The binder covers a mostly hydrophobic patch on an RNA helicase from a percomorph fish, possibly a single domain of the protein. Two loops form the patch: one near the N-terminus carries a pair of phenylalanines, and the other presents an isoleucine and a third phenylalanine. All structures and binding effects described here are computed, with nothing measured.

Target sequence: SPCDSFSFHPLARWYQTSSFAIVTVKLRNPENQRCDFYPDRVVYSGRADGRTYRADLQLHGDVVADRCCWEMKSNEPVLRLVKQQPGHWERLLRSKNIFVSYDTDHIEEDEDGTPNGPCFVEDLGKDNWYVNLESGSESD

Starting binder: QAQARRRVFLRYDDYGNPLYDNPTEEELLRANAYYYRQQGDREMYRAFLRRYRAARRRRLAQQ

Predicted structure:
């Protein structure tokens, strides 16, 4: 906005298949969105709840930028990153980012969208130990 | 919202502050201030820090 030059970093959750990294930006019904894909990073921006958000996600692995895309699912933007080399990513980003965590609630799918592997919630996160859904105590 | 959403703890930042998946405005401002400090972006750091302090003052004044 002309009055505010700063941007918030949104929360994001991700999961992967052998060919894709799927990133959900936790903004509900954002507007004025833009998503630019590069071989080694993705830049998302949008407005939600009266705030401007921007995420410059510097990726752990390379992607095929012109085959990456994004779409709205359940009123949240979802980025589909096409891995340049299929396989397992130990992390999404090159360096620590407290806003990004692994989505342990998602069912993994293979390249054509066919579900693979177990569908048990407790079995999630086996391939990625960066952020587990460990319920900590809430302190006042 | 008409119903409070459950807040899921994600992690602590480097200063021991908790981060939740449904953060309050004050928590979000604080987290972004530390993020931009880590990135070396002093302009953004100062902008978020100033807003964080204002939000904190408003919250404390309402108690």
């Amino acid at each position: 906005s002309p009055c505010d030059s700063f941007s918030f970093h949104p929360l994001a959750r991700w999961y992967q298949t052998s060919s894709f990294a799927i990133v959900t930006v936790k903004l509900r019904n954002p507007e004025n969105q833009r998503c630019d894909f590069y071989p080694d990073r993705v830049v998302y921006s949008g407005r939600a709840d009266g705030r401007t958000y921007r995420a410059d996600l510097q990726l752990h692995g390379d992607v095929v930028a012109d085959r990456c895309c994004w779409e709205m699912k359940s009123n949240e933007p979802v980025l589909r990153l096409v891995k340049q080399q299929p396989g397992h990513w130990e992390r999404l980003l090159r360096s620590k980012n407290i806003f990004v965590s692994y989505d342990t609630d998602h069912i993994e799918e293979d390249e054509d969208g066919t579900p693979n592997g177990p569908c048990f919630v407790e079995d999630l996160g086996k391939d990625n130990w960066y952020v587990n859904l460990e319920s900590g105590s809430e302190s006042d | 919202q008409a119903q409070a959403r459950r807040r899921v703890f994600l992690r602590y930042d480097d200063y021991g502050n908790p981060l939740y998946d449904n953060p309050t405005e004050e928590e979000l401002l604080r987290a972004n201030a530390y993020y931009y400090r880590q990135q070396g972006d002093r302009e953004m750091y100062r902008a978020f820090l100033r807003r964080y302090r204002a939000a904190r003052r408003r919250r404390l004044a309402q108690q």

The binder has 63 residues, with two short strands and two helices. Helix 1 lies across target F8, H9 and F99, helix 2 covers target F6, and the strands meet target I98. Every mutation is in the binder, and each variant is compared with the baseline, the best design so far.

## Variant 1: Y35Q

Y35, in helix 1, rests against target H9 and F99. With glutamine there, predicted affinity decreases. The variant has no reliable binding pose, so its contacts are unknown. A flexible amide probably cannot replace a broad ring lying against two other rings.

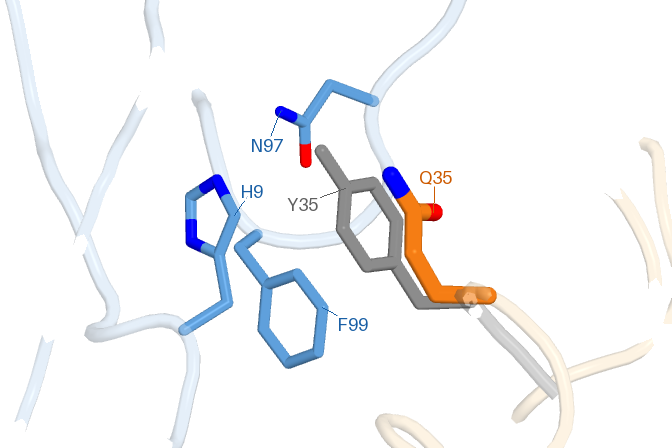
Y35Q beside target H9, N97 and F99, with the old side chain in gray, the new one in orange and target residues in blue. These views use one predicted model apiece and draw its polar contacts as dashes; only those that persist from model to model count as bonds in the text.

## Variant 2: E25D and N32F

In helix 1, E25 grazes target R51, while N32 touches target F8 and F99 and hydrogen-bonds to the backbone of target H9. The pair is predicted to impair binding, and the placement becomes uncertain. Phenylalanine cannot make that hydrogen bond, a plausible cause, although E25D may contribute.

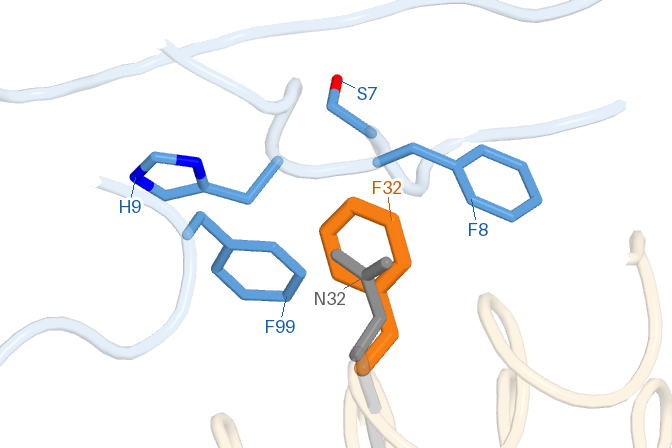
N32F with target S7, F8, H9 and F99.

## Variant 3: P23A, N32Y and R51I

Loop residue P23 sits on target L11, N32 bonds to the target H9 backbone, and R51 in helix 2 leans on target F6. Predicted affinity falls, with no dependable pose. Tyrosine may be too long to stand in for asparagine, but three contacts change at once and blame cannot be assigned.

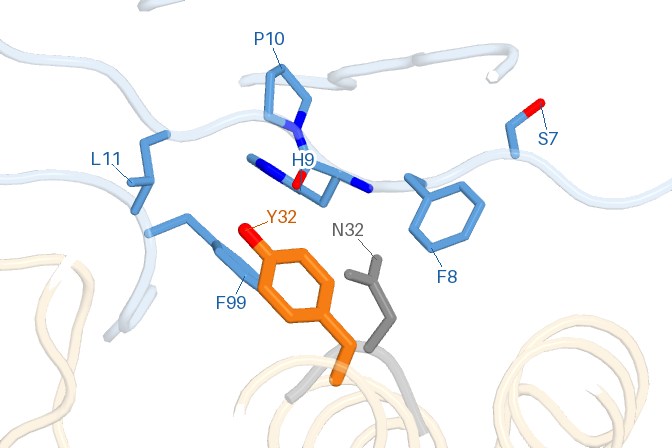
N32Y near target F8, H9, L11 and F99.

## Variant 4: R7W and Y35M

R7 is in a loop with no consistent target contact, and Y35 lies against target H9 and F99. This combination is predicted to impair binding and yields no clear pose. If position 35 is responsible, a hydrophobic chain is not enough and the ring shape matters.

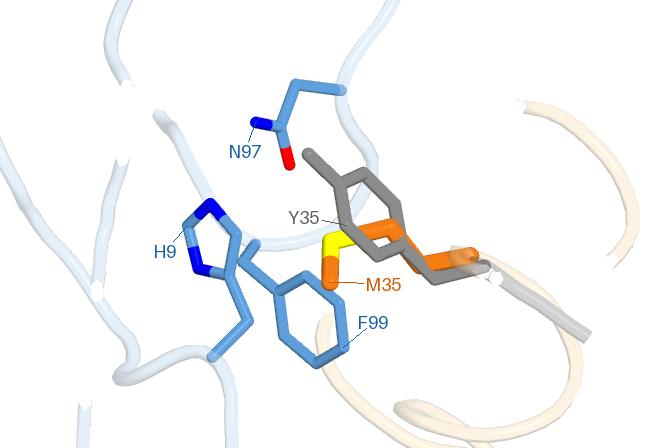
Y35M beside target H9, N97 and F99.

## Variant 5: M44A

M44, in helix 2, presses on target F6. Predicted affinity increases with alanine, and this becomes the baseline.

A44 still touches target F6, and the binder resettles. Binder E43 now contacts that ring too, binder R51 moves from target F6 to F8, and binder R5 no longer sits near the like charge of target R28. The smaller side chain probably lets the phenylalanine nestle against the helix.

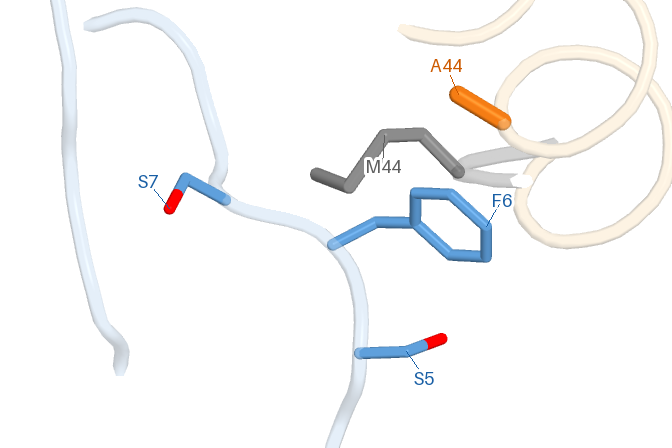
M44A with target S5, F6 and S7.

## Variant 6: D21Y and E26S

Loop residue D21 brushes target L11, and E26 in helix 1 has no regular partner. Predicted affinity is essentially unchanged, so the baseline stays. Y21 lies against target R13 and K26 and hydrogen-bonds to the former, while S26 just reaches target E138. These contacts may be too exposed to add much.

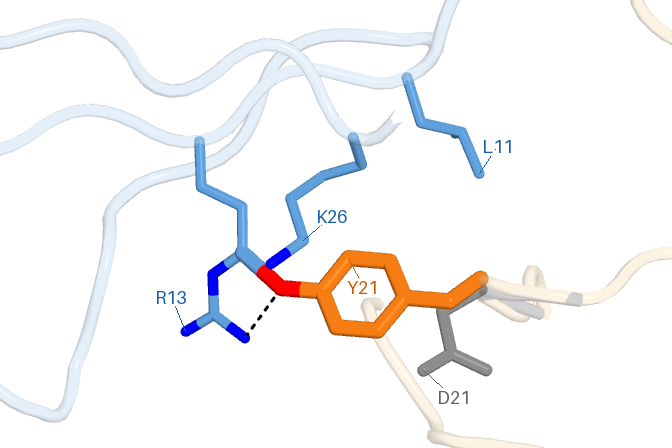
D21Y near target L11, R13 and K26.

## Variant 7: F48L

F48, in helix 2, contacts both target F6 and F8. Predicted affinity falls sharply with leucine, and no trustworthy pose remains. As a single mutation, this shows that F48 matters in the model. Leucine is hydrophobic but smaller and not flat, so it likely fits the two rings poorly.

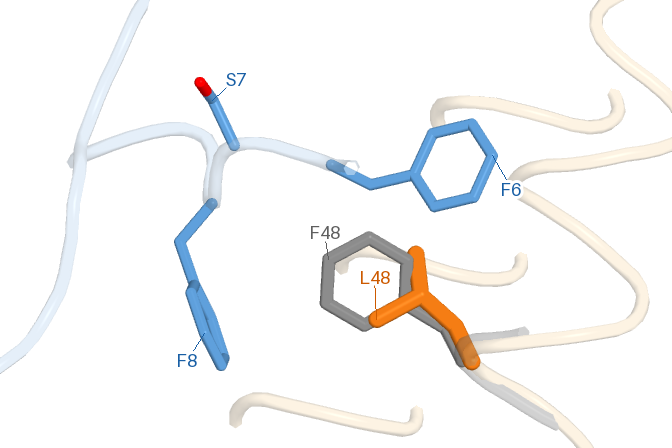
F48L with target F6, S7 and F8.

## Variant 8: R11G, D14E and F48Y

R11 in strand 1 lightly touches target N97 and I98, loop residue D14 skims target K96, and F48 sits against target F6 and F8. Together the mutations are predicted to impair binding severely, leaving the pose unresolved. Tyrosine may push a hydroxyl into a nonpolar contact, and glycine may loosen the strand, but neither is tested alone.

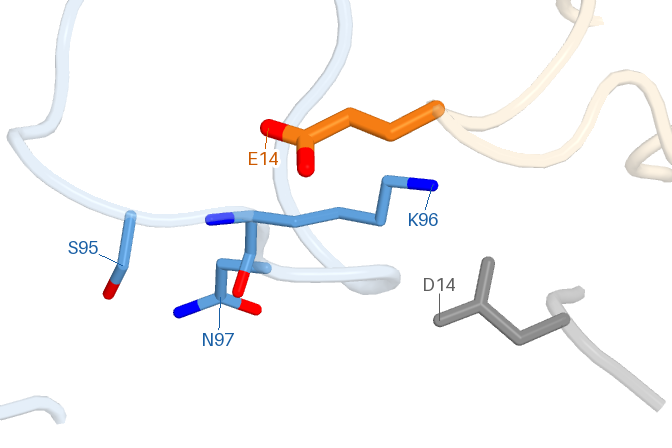
D14E near target S95, K96 and N97.

## Variant 9: Q38R

Q38, in helix 1, hydrogen-bonds to the backbone of target K96. Predicted affinity holds about level, and the baseline is kept. The pose shifts, and R38 rests against target K96 without the hydrogen bond, which suggests that the bond is dispensable.

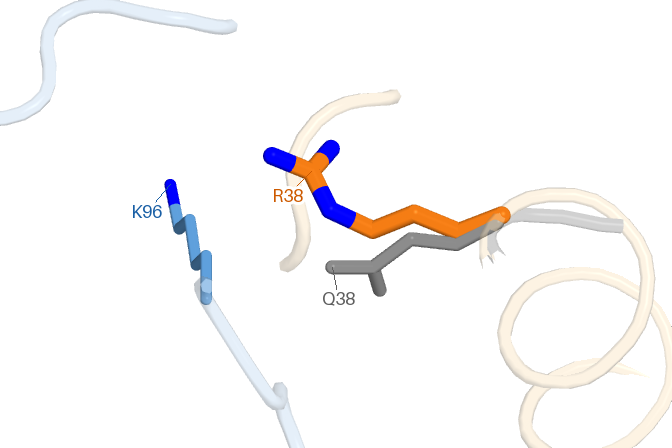
Q38R beside target K96.

## Variant 10: N32V and E43R

N32 touches target F8 and bonds to the target H9 backbone, while E43 in helix 2 contacts target F6. Predicted affinity decreases steeply, and the binder has no convincing placement. Valine is close to asparagine in size but lacks its amide. All three replacements of N32 fare poorly, which points to the hydrogen bond, though each comes with other mutations.

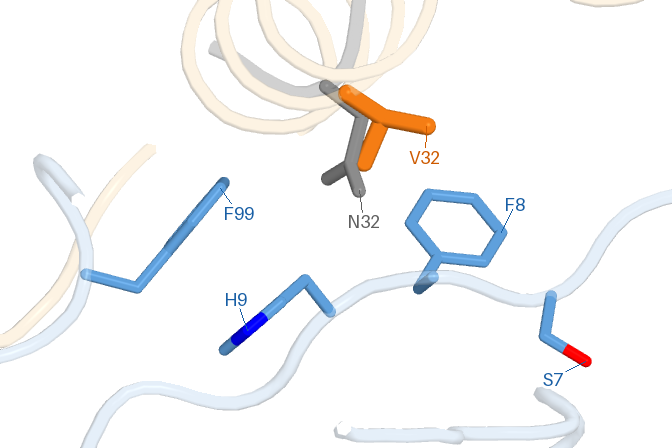
N32V with target S7, F8, H9 and F99.

## Variant 11: R42L

R42, in helix 2, has no lasting contact with the target. Predicted affinity hardly moves, and the baseline stands. L42 makes no steady contact either, so the target appears indifferent to this swap.

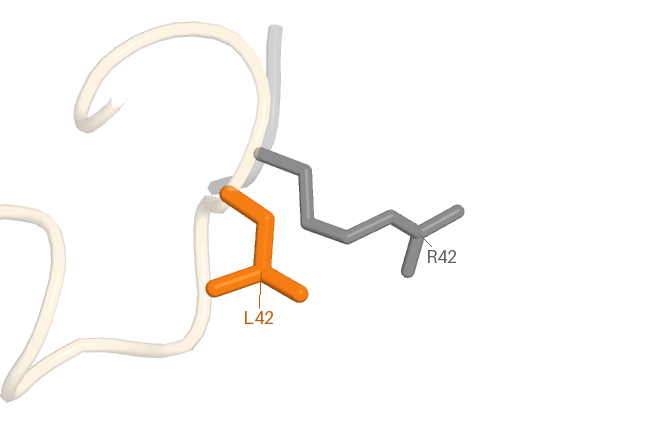
R42L, with no target residue close enough to be drawn.

## Variant 12: R30K and Y35I

In helix 1, R30 has no stable target partner, and Y35 covers target H9 and F99. The pair is predicted to impair binding greatly, with no credible pose. R30K is conservative, so Y35I is the likelier cause. As with glutamine and methionine, the aromatic ring is gone.

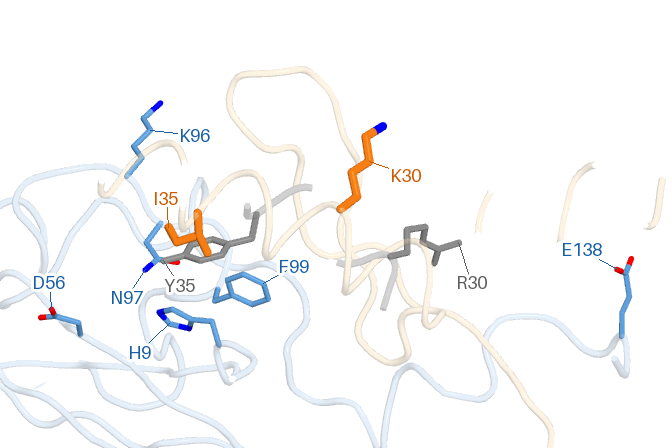
Y35I and R30K, with target residues including H9, N97, F99 and E138.

## Variant 13: F9P and R11T

Loop residue F9 makes no steady target contact, and R11 in strand 1 grazes target N97 and I98. Predicted affinity rises, and both mutations join M44A in the baseline.

The pose shifts, but P9 has no regular partner and T11 only brushes target I98 and S101, so the contacts do not explain the gain. Proline may stiffen the loop and threonine suits strands, yet neither can be credited separately.

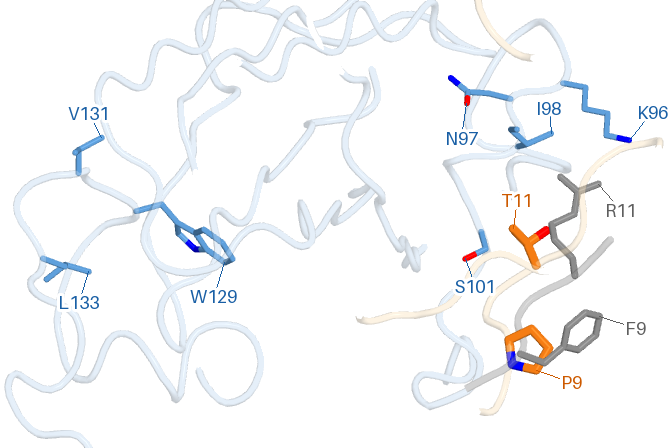
R11T and F9P, with target residues including N97, I98, S101 and W129.

## Variant 14: D21Y

On this baseline, D21 lightly touches target L11 and K26. With tyrosine, predicted affinity stays much the same, and the mutation is not kept. Y21 lies along target K26 and hydrogen-bonds to it, and a shift in pose brings binder Y34 onto target W129. As in variant 6, added contacts bring no clear predicted benefit.

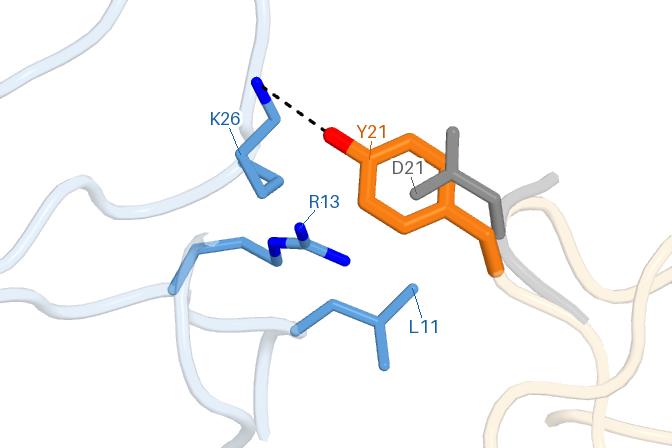
D21Y with target L11, R13 and K26.

## Variant 15: Q38R, R42L and R53L

Q38 is in helix 1, R42 and R53 are in helix 2, and none has a consistent target contact in the current pose. The trio is predicted to improve binding, and all three are carried forward.

L53 settles on target Y130, while R38 and L42 remain without steady partners. As the pose adjusts, binder L49 also meets target Y130 and binder R30 meets target W129. Leucine plausibly extends the nonpolar surface offered to this aromatic target helix. Q38R and R42L were each neutral on an earlier baseline, making R53L the likeliest contributor, though it is never tested alone.

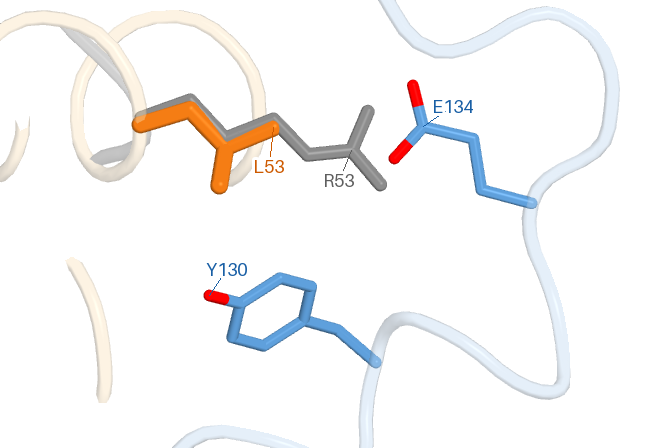
R53L near target Y130 and E134.

## Variant 16: A31I

A31, in helix 1, sits against target F99. Predicted affinity falls markedly with isoleucine, so the baseline is retained.

I31 reaches both target I98 and F99, and the binder shifts. Binder L10 gains contact with target R13 and binder T11 with target S101, but binder L19 loses target F99 and binder Y35 loses target N97. The branched side chain probably wedges apart an already snug fit.

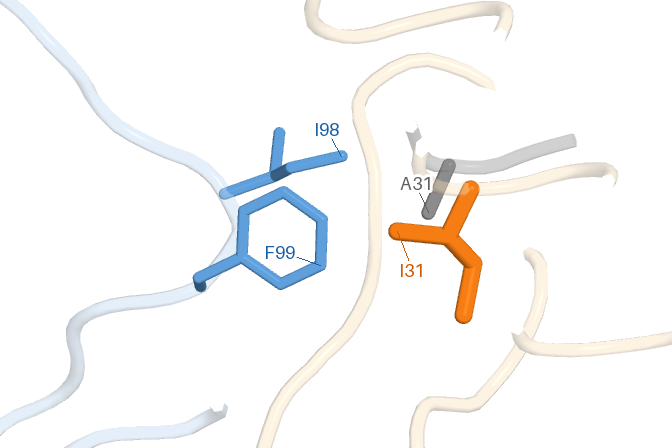
A31I with target I98 and F99.

## The resulting design

The best design is variant 15, carrying F9P, R11T, Q38R, R42L, M44A and R53L. Its predicted binding is far better than that of the starting binder, and its interface is modelled with confidence.

Final binder: QAQARRRVPLTYDDYGNPLYDNPTEEELLRANAYYYRRQGDLEAYRAFLRRYLAARRRRLAQQ

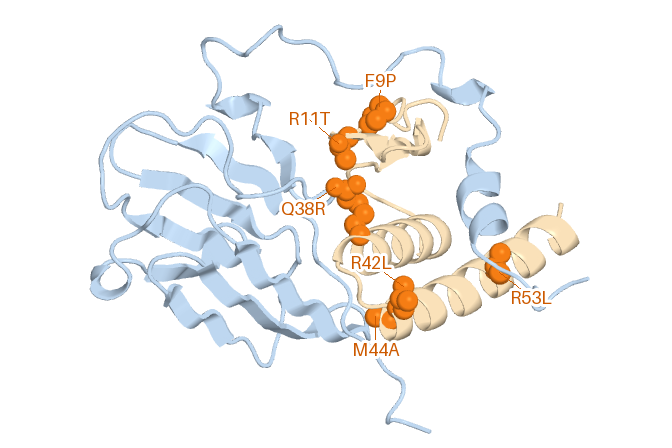
The whole final complex, with the target in pale blue, the binder in pale orange and side chains that differ from the start as orange spheres.

## What this target wants

The predictions favor aromatic rings at the core: binder F48 against target F6 and F8, and binder Y35 against target H9 and F99. They also favor keeping binder N32, whose amide can bond to the target H9 backbone. Binder positions 31 and 44 do best with alanine, apparently leaving room for target F99 and F6.

The modelled interface extends to a target helix, where binder L49, Y52 and L53 cover target Y130, and binder Y15, R30 and Y34 meet target W129. Salt bridges join binder D14 to target K96 and binder R56 to target D127, though their contributions are not isolated.

On these predictions, avoid removing the core rings, losing the amide at binder position 32 or adding bulk at 31 and 44. The swaps tried at binder positions 21, 38 and 42 offer little on their own.